# Mutating a minibinder against L-2-amino-thiazoline-4-carboxylic acid hydrolase

The target is a bacterial L-2-amino-thiazoline-4-carboxylic acid hydrolase.

Target sequence: MGEIKNVATLTKDEQANINRAAIEHRATWMGLIYDEFRKAGIDPEPIFRKAIRKCGNIHGENFKAACSDPEDCRDFAKVFLNDLGRKTFEQEVHQVTETEVPVDFHYCALLNAWKKLGFDDETCAVLCDIAMDGDRGIAEAMGLDLELTDTLAKGCPTCKLCFHK

Starting binder: GNPYDFFKQLFKELKNSGDPEDFMFAVMMFAYQITMKIAELLNKGDKKSLKKAKKLIEDSDLFDKDFFMKELDKIERRNAN

Predicted complex (target, then binder):
């Protein structure tokens, strides 16, 4: 693993800039609350995972309701992957099939916010994994499994996600 | 407002209630709701949705509101031309 490299290449798109700033807002709250509670001797991780998982469940139920056929991962991909998300995270979508949705994220605004706050690489990796409970919650609502093999926060070139049956 | 001051006030009140886990849960749910709504309105992208996004940002405790407004103004100007 190399050092964390998390650099946006699409930098002048107004919609992406707005969405990234909104994501950084919630990531900043998450990081600051995490840090203050740990200093106070309270482990914030279990309750963060619970809250973020529930947000993911809500999102995933909305995606499921929007699918023409929620048993077909191609329909899930149409609602889960949109132009704003593609620009915001610089997503690279691989071959989507009836059974799987493989996507690489080349940029993460959450990670950008935590690095700006001065958190070390280990803390960034923990926060990143906690935040992925949102994606785990979506998978849960869709009745899918989720593989999370690589992350930018661990020094990988991309975050590699695959929702699958 | 300053998000640190807002957080400090909420944390103090919930800590005095003796349930800091409920505090963390509520703050995270709130932060997610506002950012998700902004993303929804941006993804729709029509004139009505962009106007709603500006109102949501104005009424919120988001920091750096001027940045959000400047970027939304650029989108509206581009769409008008």
């Amino acid at each position: 693993m190399g050092e964390i490299k998390n650099v946006a290449t699409l930098t002048k798109d107004e919609q992406a800039n707005i969405n990234r700033a909104a994501i950084e807002h919630r990531a900043t709250w998450m990081g600051l609350i995490y840090d203050e509670f740990r200093k106070a001797g309270i482990d914030p991780e279990p309750i963060f995972r619970k809250a973020i998982r529930k947000c993911g469940n809500i999102h995933g139920e909305n995606f499921k309701a929007a699918c023409s056929d929620p048993e077909d991962c191609r329909d899930f991909a149409k609602v889960f992957l949109n132009d704003l998300g593609r620009k915001t995270f610089e997503q690279e979508v691989h071959q989507v099939t009836e059974t799987e949705v493989p996507v690489d994220f080349h940029y993460c605004a959450l990670l950008n916010a935590w690095k700006k706050l001065g958190f070390d690489d280990e803390t960034c990796a923990v926060l990143c994994d906690i935040a992925m409970d949102g994606d785990r919650g979506i998978a849960e609502a869709m009745g899918l499994d989720l593989e999370l093999t690589d992350t930018l926060a661990k020094g990988c070139p991309t975050c590699k996600l695959c929702f699958h049956k | 407002g300053n998000p640190y001051d807002f957080f400090k006030q909420l944390f103090k009140e919930l800590k005095n209630s003796g349930d800091p886990e409920d505090f963390m849960f509520a703050v995270m749910m709130f932060a997610y709701q506002i950012t998700m709504k902004i993303a929804e309105l941006l993804n729709k992208g029509d004139k009505k949705s962009l106007k709603k996004a500006k109102k949501l940002i104005e009424d919120s405790d988001l920091f750096d509101k001027d940045f959000f407004m400047k970027e939304l103004d650029k989108i509206e100007r581009r769409n008008a031309n």

Every structure and every verdict on binding here comes from a computed prediction, with nothing measured.

## 1. M24L

In the binder's helix 2, M24 lies against the target's I33, F37, P44, I47 and F48. With leucine there, the mutant ranks far better and becomes the working design.

L24 keeps I47 and F48, releases the other three and reaches the target's A51. Meanwhile F7, L10 and F11 in binder helix 1 pick up the target's L32, I33 and E36, respectively. The compact, branched leucine probably fits this hydrophobic patch in a way that lets helix 1 settle alongside.

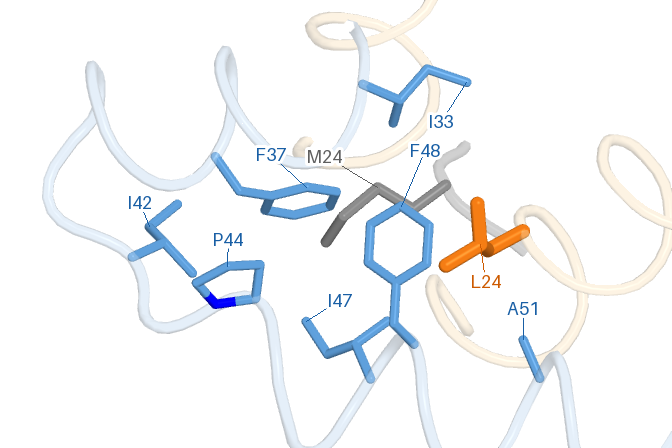
M24L near target I33, F37, I47, F48 and A51, with the old side chain gray, the new one orange and target residues blue. Throughout, dashed lines are the polar contacts of just the one model drawn; the text goes by what most predictions agree on, which may be fewer bonds.

## 2. N43L

N43, in binder helix 2, touches the target's L84. The mutant scores below the working design and is set aside.

The leucine meets target Q15 and I18 instead, and binder M36 loses target H59. A shift in how helix 2 sits may outweigh the added hydrophobic contact.

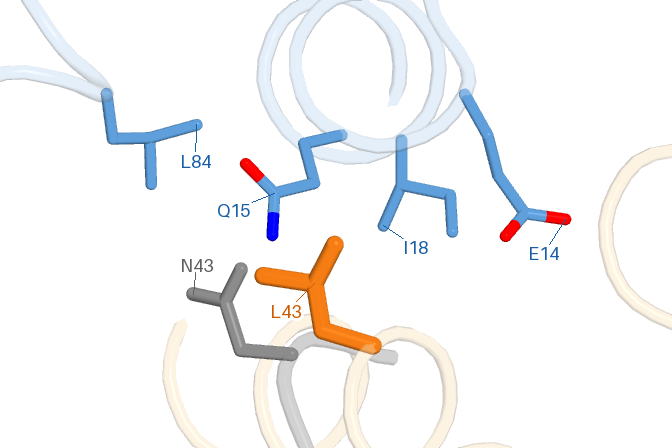
N43L beside target Q15, I18 and L84, with the old binder laid onto the new pose.

## 3. T35D

Midway along binder helix 2, T35 rests on the target's A22. The mutant ranks about level, so the working design stays.

D35 forms a salt bridge with target R26 and a hydrogen bond to target H25. Binder M28, A31 and Y32 each lose a contact, however, which may cancel the benefit of pairing opposite charges.

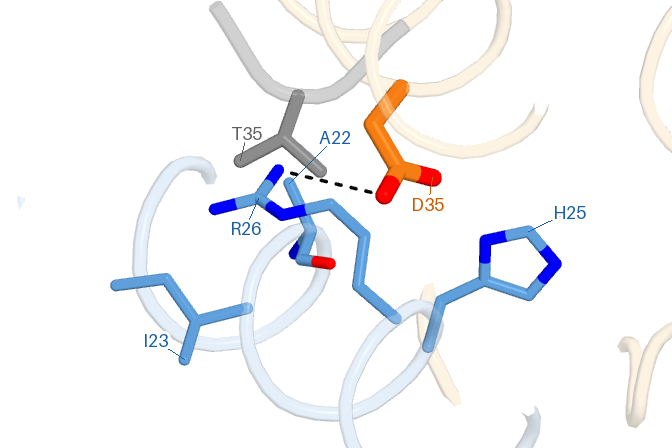
T35D with target A22, I23, H25 and R26.

## 4. Y32D, E71V and K74R

Binder Y32, in helix 2, spans the target's R26, C55 and H59. In helix 4, E71 touches target E14, N17 and I18, hydrogen-bonding to N17, while K74 touches E14. The modelled interface deteriorates sharply, and the mutant is dropped.

D32 and R74 form salt bridges with R26 and E14, respectively, but D32 reaches neither C55 nor H59, and V71 keeps only I18. The charge pairs seem a poor exchange for a broad aromatic ring and a hydrogen bond, though no single mutation can be blamed.

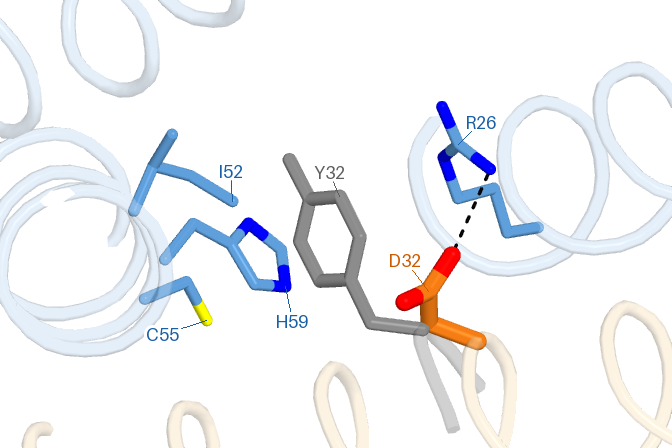
Y32D among target R26, I52, C55 and H59.

## 5. Y32K, F63R and I75T

Besides Y32, with its contacts to target R26, C55 and H59, this mutant replaces the binder's loop residue F63, on target H25 and T28, and helix 4's I75, on target E14 and Q15. It ranks far worse and is discarded.

K32 hydrogen-bonds to H59 but brings a positive charge close to R26. Neither R63 nor T75 holds a steady contact. Repulsion and lost hydrophobic surface could both contribute.

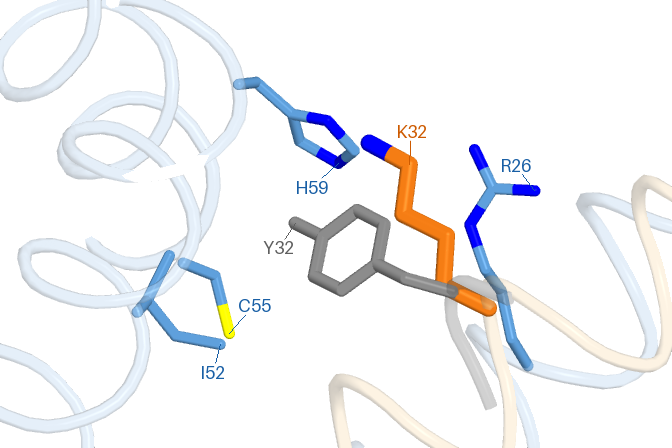
Y32K with target R26, I52, C55 and H59.

## 6. L10F, F30Y and N43D

Binder L10 touches the target's I33, F30 its W29, and N43 its L84. This combination scores far below the working design and goes no further.

F10 moves to W29, Y30 has no stable partner, and D43 hydrogen-bonds to target Q15. A larger ring and an added hydroxyl may disturb the fit around W29, but their effects cannot be separated from that of N43D.

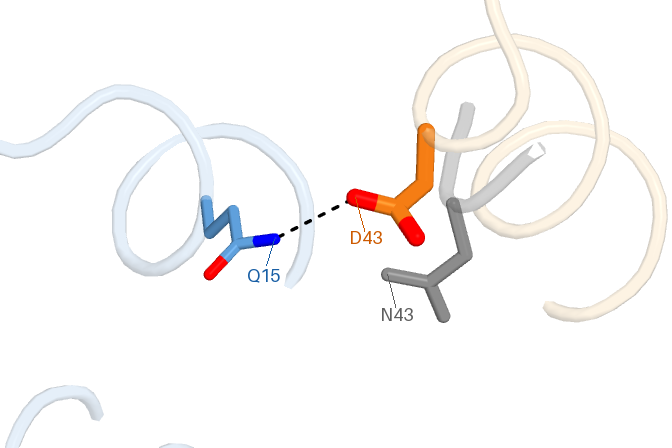
N43D next to target Q15, with the old binder laid onto the new pose.

## 7. A31L, N43Y and F68E

In binder helix 2, A31 sits against target R26 and W29, and N43 against L84. In helix 4, F68 covers target I18, A21 and A22. The modelled interaction gets much weaker, leaving the working design unchanged.

L31 finds no new partner, Y43 shifts to target N82, and E68 loses its hold on the target. A carboxylate is ill suited to the nonpolar patch that the ring covered, making F68E a plausible contributor.

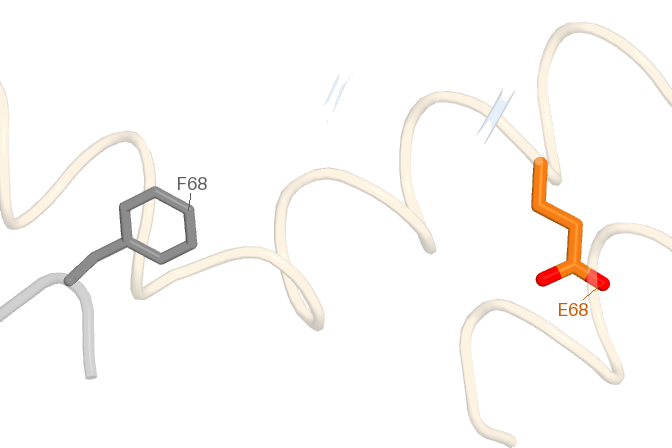
F68E, with the old binder laid onto the new pose and no target residue near enough to draw.

## 8. K8R, F63Q and E71L

Binder K8, in helix 1, only grazes target E36. F63 lies on target H25 and T28, and E71 contacts target E14, N17 and I18. The mutant ranks worse and is not kept.

R8 sits more closely against E36, but Q63 merely brushes target W29, and L71 target A21. Losing the loop's ring and the hydrogen bond to N17 probably costs more than arginine returns.

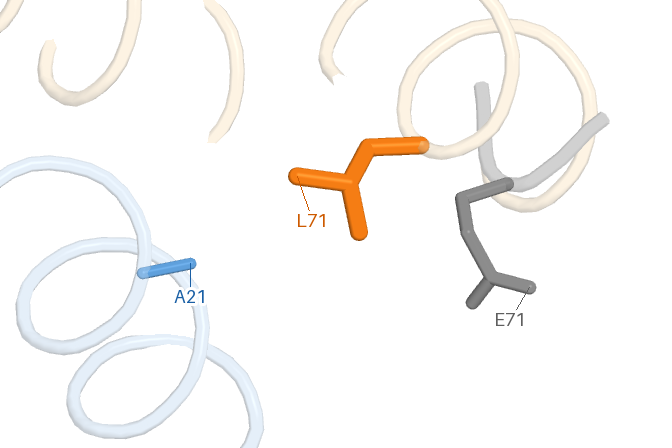
E71L near target A21, with the old binder laid onto the new pose.

## 9. M36K, A39L and E71V

Binder M36 touches target H59, A39 skims target N19 and L84, and E71 hydrogen-bonds to target N17. The mutant scores far below the working design and is abandoned.

The prediction cannot place this binder reliably, so there are no trustworthy contacts to explain the drop.

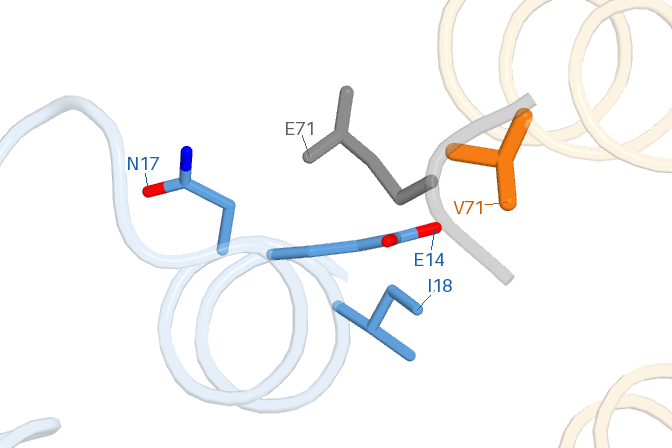
E71V with target E14, N17 and I18.

## 10. F25Y, F63M and F67I

Three binder phenylalanines change: F25 on target A51, K54, C55 and I58, F63 on target H25 and T28, and F67 on target N17 and A21. The modelled interface deteriorates, so all three phenylalanines stay.

Y25 loses I58, M63 moves to target L32, and I67 keeps only A21. Even these mild substitutions cover less, suggesting that shape matters as well as hydrophobicity.

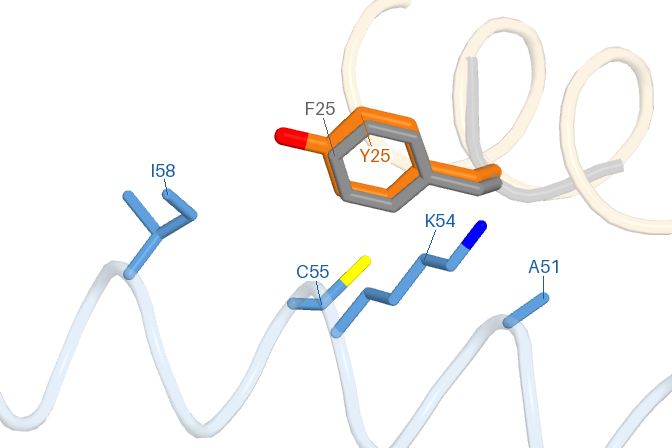
F25Y against target A51, K54, C55 and I58.

## 11. L24F, M36Q and E71K

Binder L24 nestles against target I47, F48 and A51, while M36 touches target H59 and E71 contacts target E14, N17 and I18. The mutant ranks far worse and is rejected.

F24 adds target I33 and I52, but Q36 leaves H59 and K71 retains only I18. The ring may crowd its neighbours, since binder M28 loses I52, or the other two mutations may be responsible.

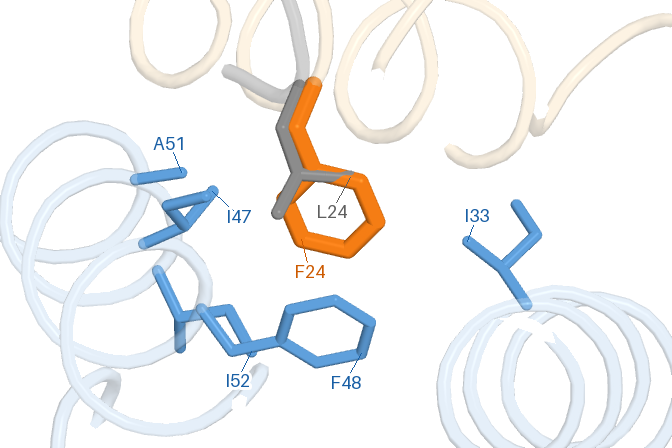
L24F among target I33, I47, F48, A51 and I52.

## 12. E21R, L24D and A39G

Along binder helix 2, E21 touches target K50, L24 meets target I47, F48 and A51, and A39 lies at the fringe of target N19 and L84. The modelled interaction becomes far weaker, and the working design stands.

No dependable binding arrangement emerges, so only chemistry offers clues. Arginine could repel K50, aspartate would put a charge in a hydrophobic patch, and glycine tends to destabilize helices.

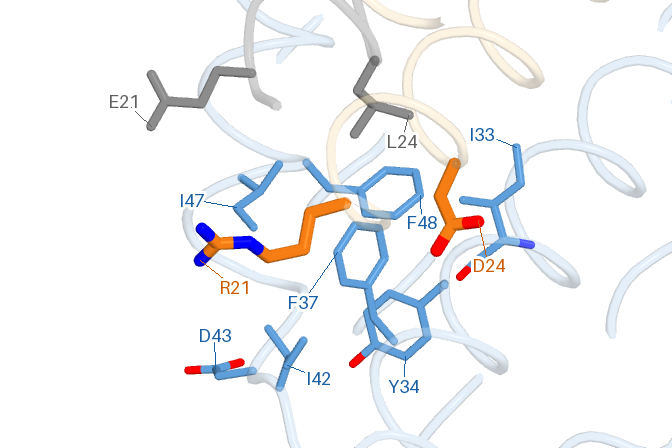
E21R and L24D, laid onto the earlier design's pose, with nearby target residues including I33, F37, I47 and F48.

## 13. F7I, T35D and N43L

F7, in binder helix 1, touches target W29, L32 and I33. T35 rests on target A22, and N43 on target L84. The mutant scores above the working design and replaces it.

I7 keeps all three partners, D35 forms a salt bridge with target R26, and L43 lies against target N82 and L84. Alone, T35D made little difference and N43L ranked worse, with its leucine facing Q15 and I18. The gain may therefore come from F7I or from how the three fit together.

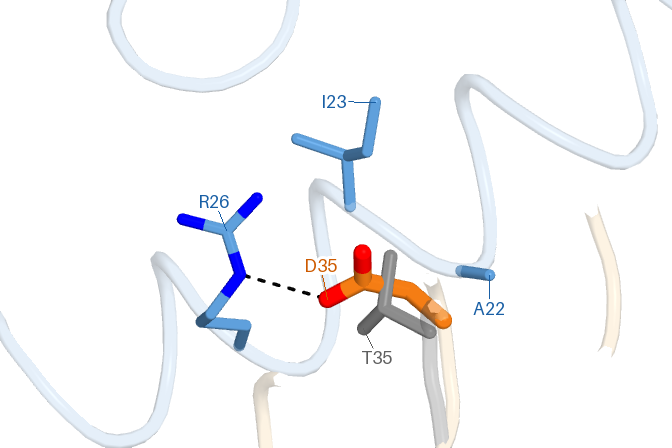
T35D beside target A22, I23 and R26.

## 14. L14I, D64P and E71Q

Binder L14, in helix 1, touches target I33, the loop's D64 has no lasting target contact, and E71 hydrogen-bonds to target N17. The modelled interface is essentially unchanged, and the mutations are not adopted.

I14 extends to target F37, and P64 grazes target H25. Q71 touches target N17 and I18 but loses E14 and the hydrogen bond. Small gains and losses appear to balance.

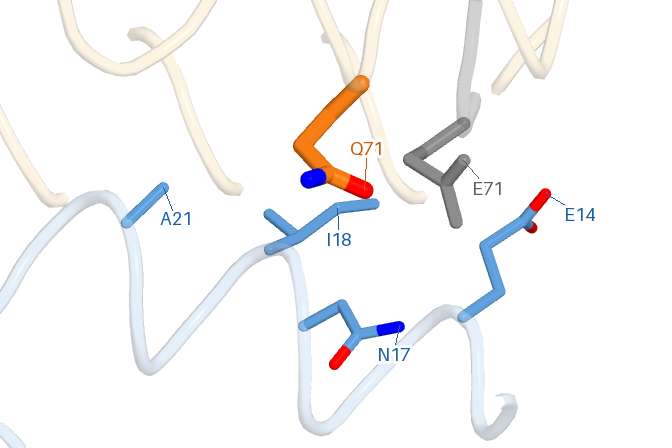
E71Q with target E14, N17, I18 and A21.

## 15. L14I, M29Q and E71Q

Binder L14 again starts on target I33, and E71 on target E14, N17 and I18. M29, in helix 2, lies across target C55, I58 and H59. This mutant ranks better and becomes the working design.

I14 adds target F37. Q29 gives up I58 but keeps C55 and hydrogen-bonds to H59. Q71 preserves the glutamate's contacts, including the hydrogen bond to N17, without a negative charge near E14. Comparison with mutant 14 points toward M29Q, although the absence of D64P could also matter.

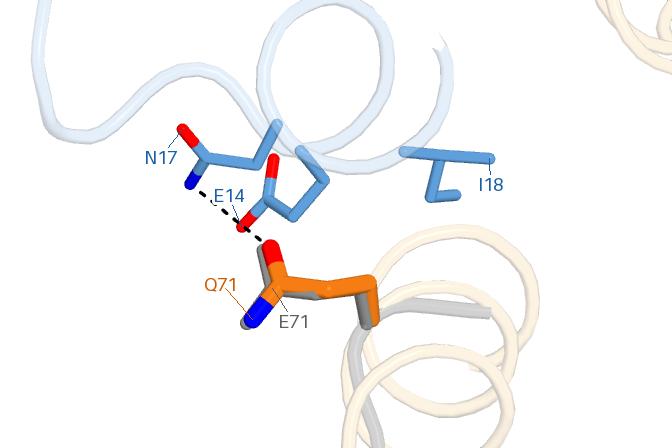
E71Q against target E14, N17 and I18.

## What the target wants from a binder

The best design is mutant 15, which carries F7I, L14I, M24L, M29Q, T35D, N43L and E71Q. It ranks far better than the start and has a confidently predicted interface.

Final binder: GNPYDFIKQLFKEIKNSGDPEDFLFAVMQFAYQIDMKIAELLLKGDKKSLKKAKKLIEDSDLFDKDFFMKQLDKIERRNAN

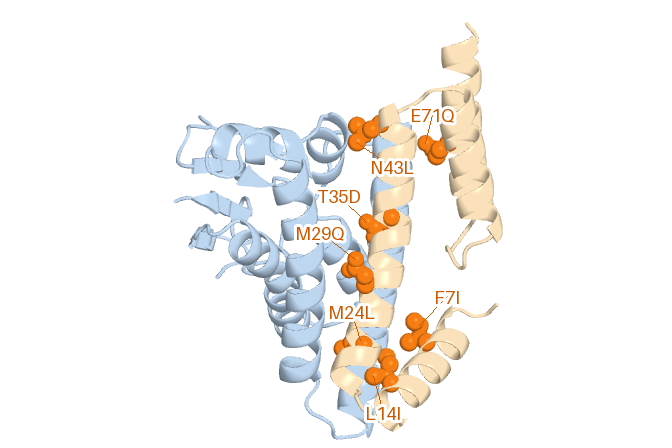
The final complex, with the target pale blue, the binder pale orange and side chains that differ from the start as orange spheres.

The predictions favor a largely hydrophobic binding face. The clearest preference is for leucine at binder position 24, against target I47, F48 and A51. Beside it, helix 1 supplies nonpolar I7, L10, F11 and I14 to the target's W29, L32, I33 and F37. Aromatic rings appear worth keeping at binder positions 25, 32, 63, 67 and 68, though each was replaced only alongside other mutations.

The favored polar groups have specific partners: binder Q29 with target H59, D35 with target R26, and Q71 with target N17. These are supported as parts of combinations, as is L43 near target L84.

The predictions argue against charges on the hydrophobic patches facing binder positions 24 and 68, a positive charge beside target R26, and side chains at binder position 71 that cannot hydrogen-bond to target N17. They also warn against giving up broad packing to gain a salt bridge.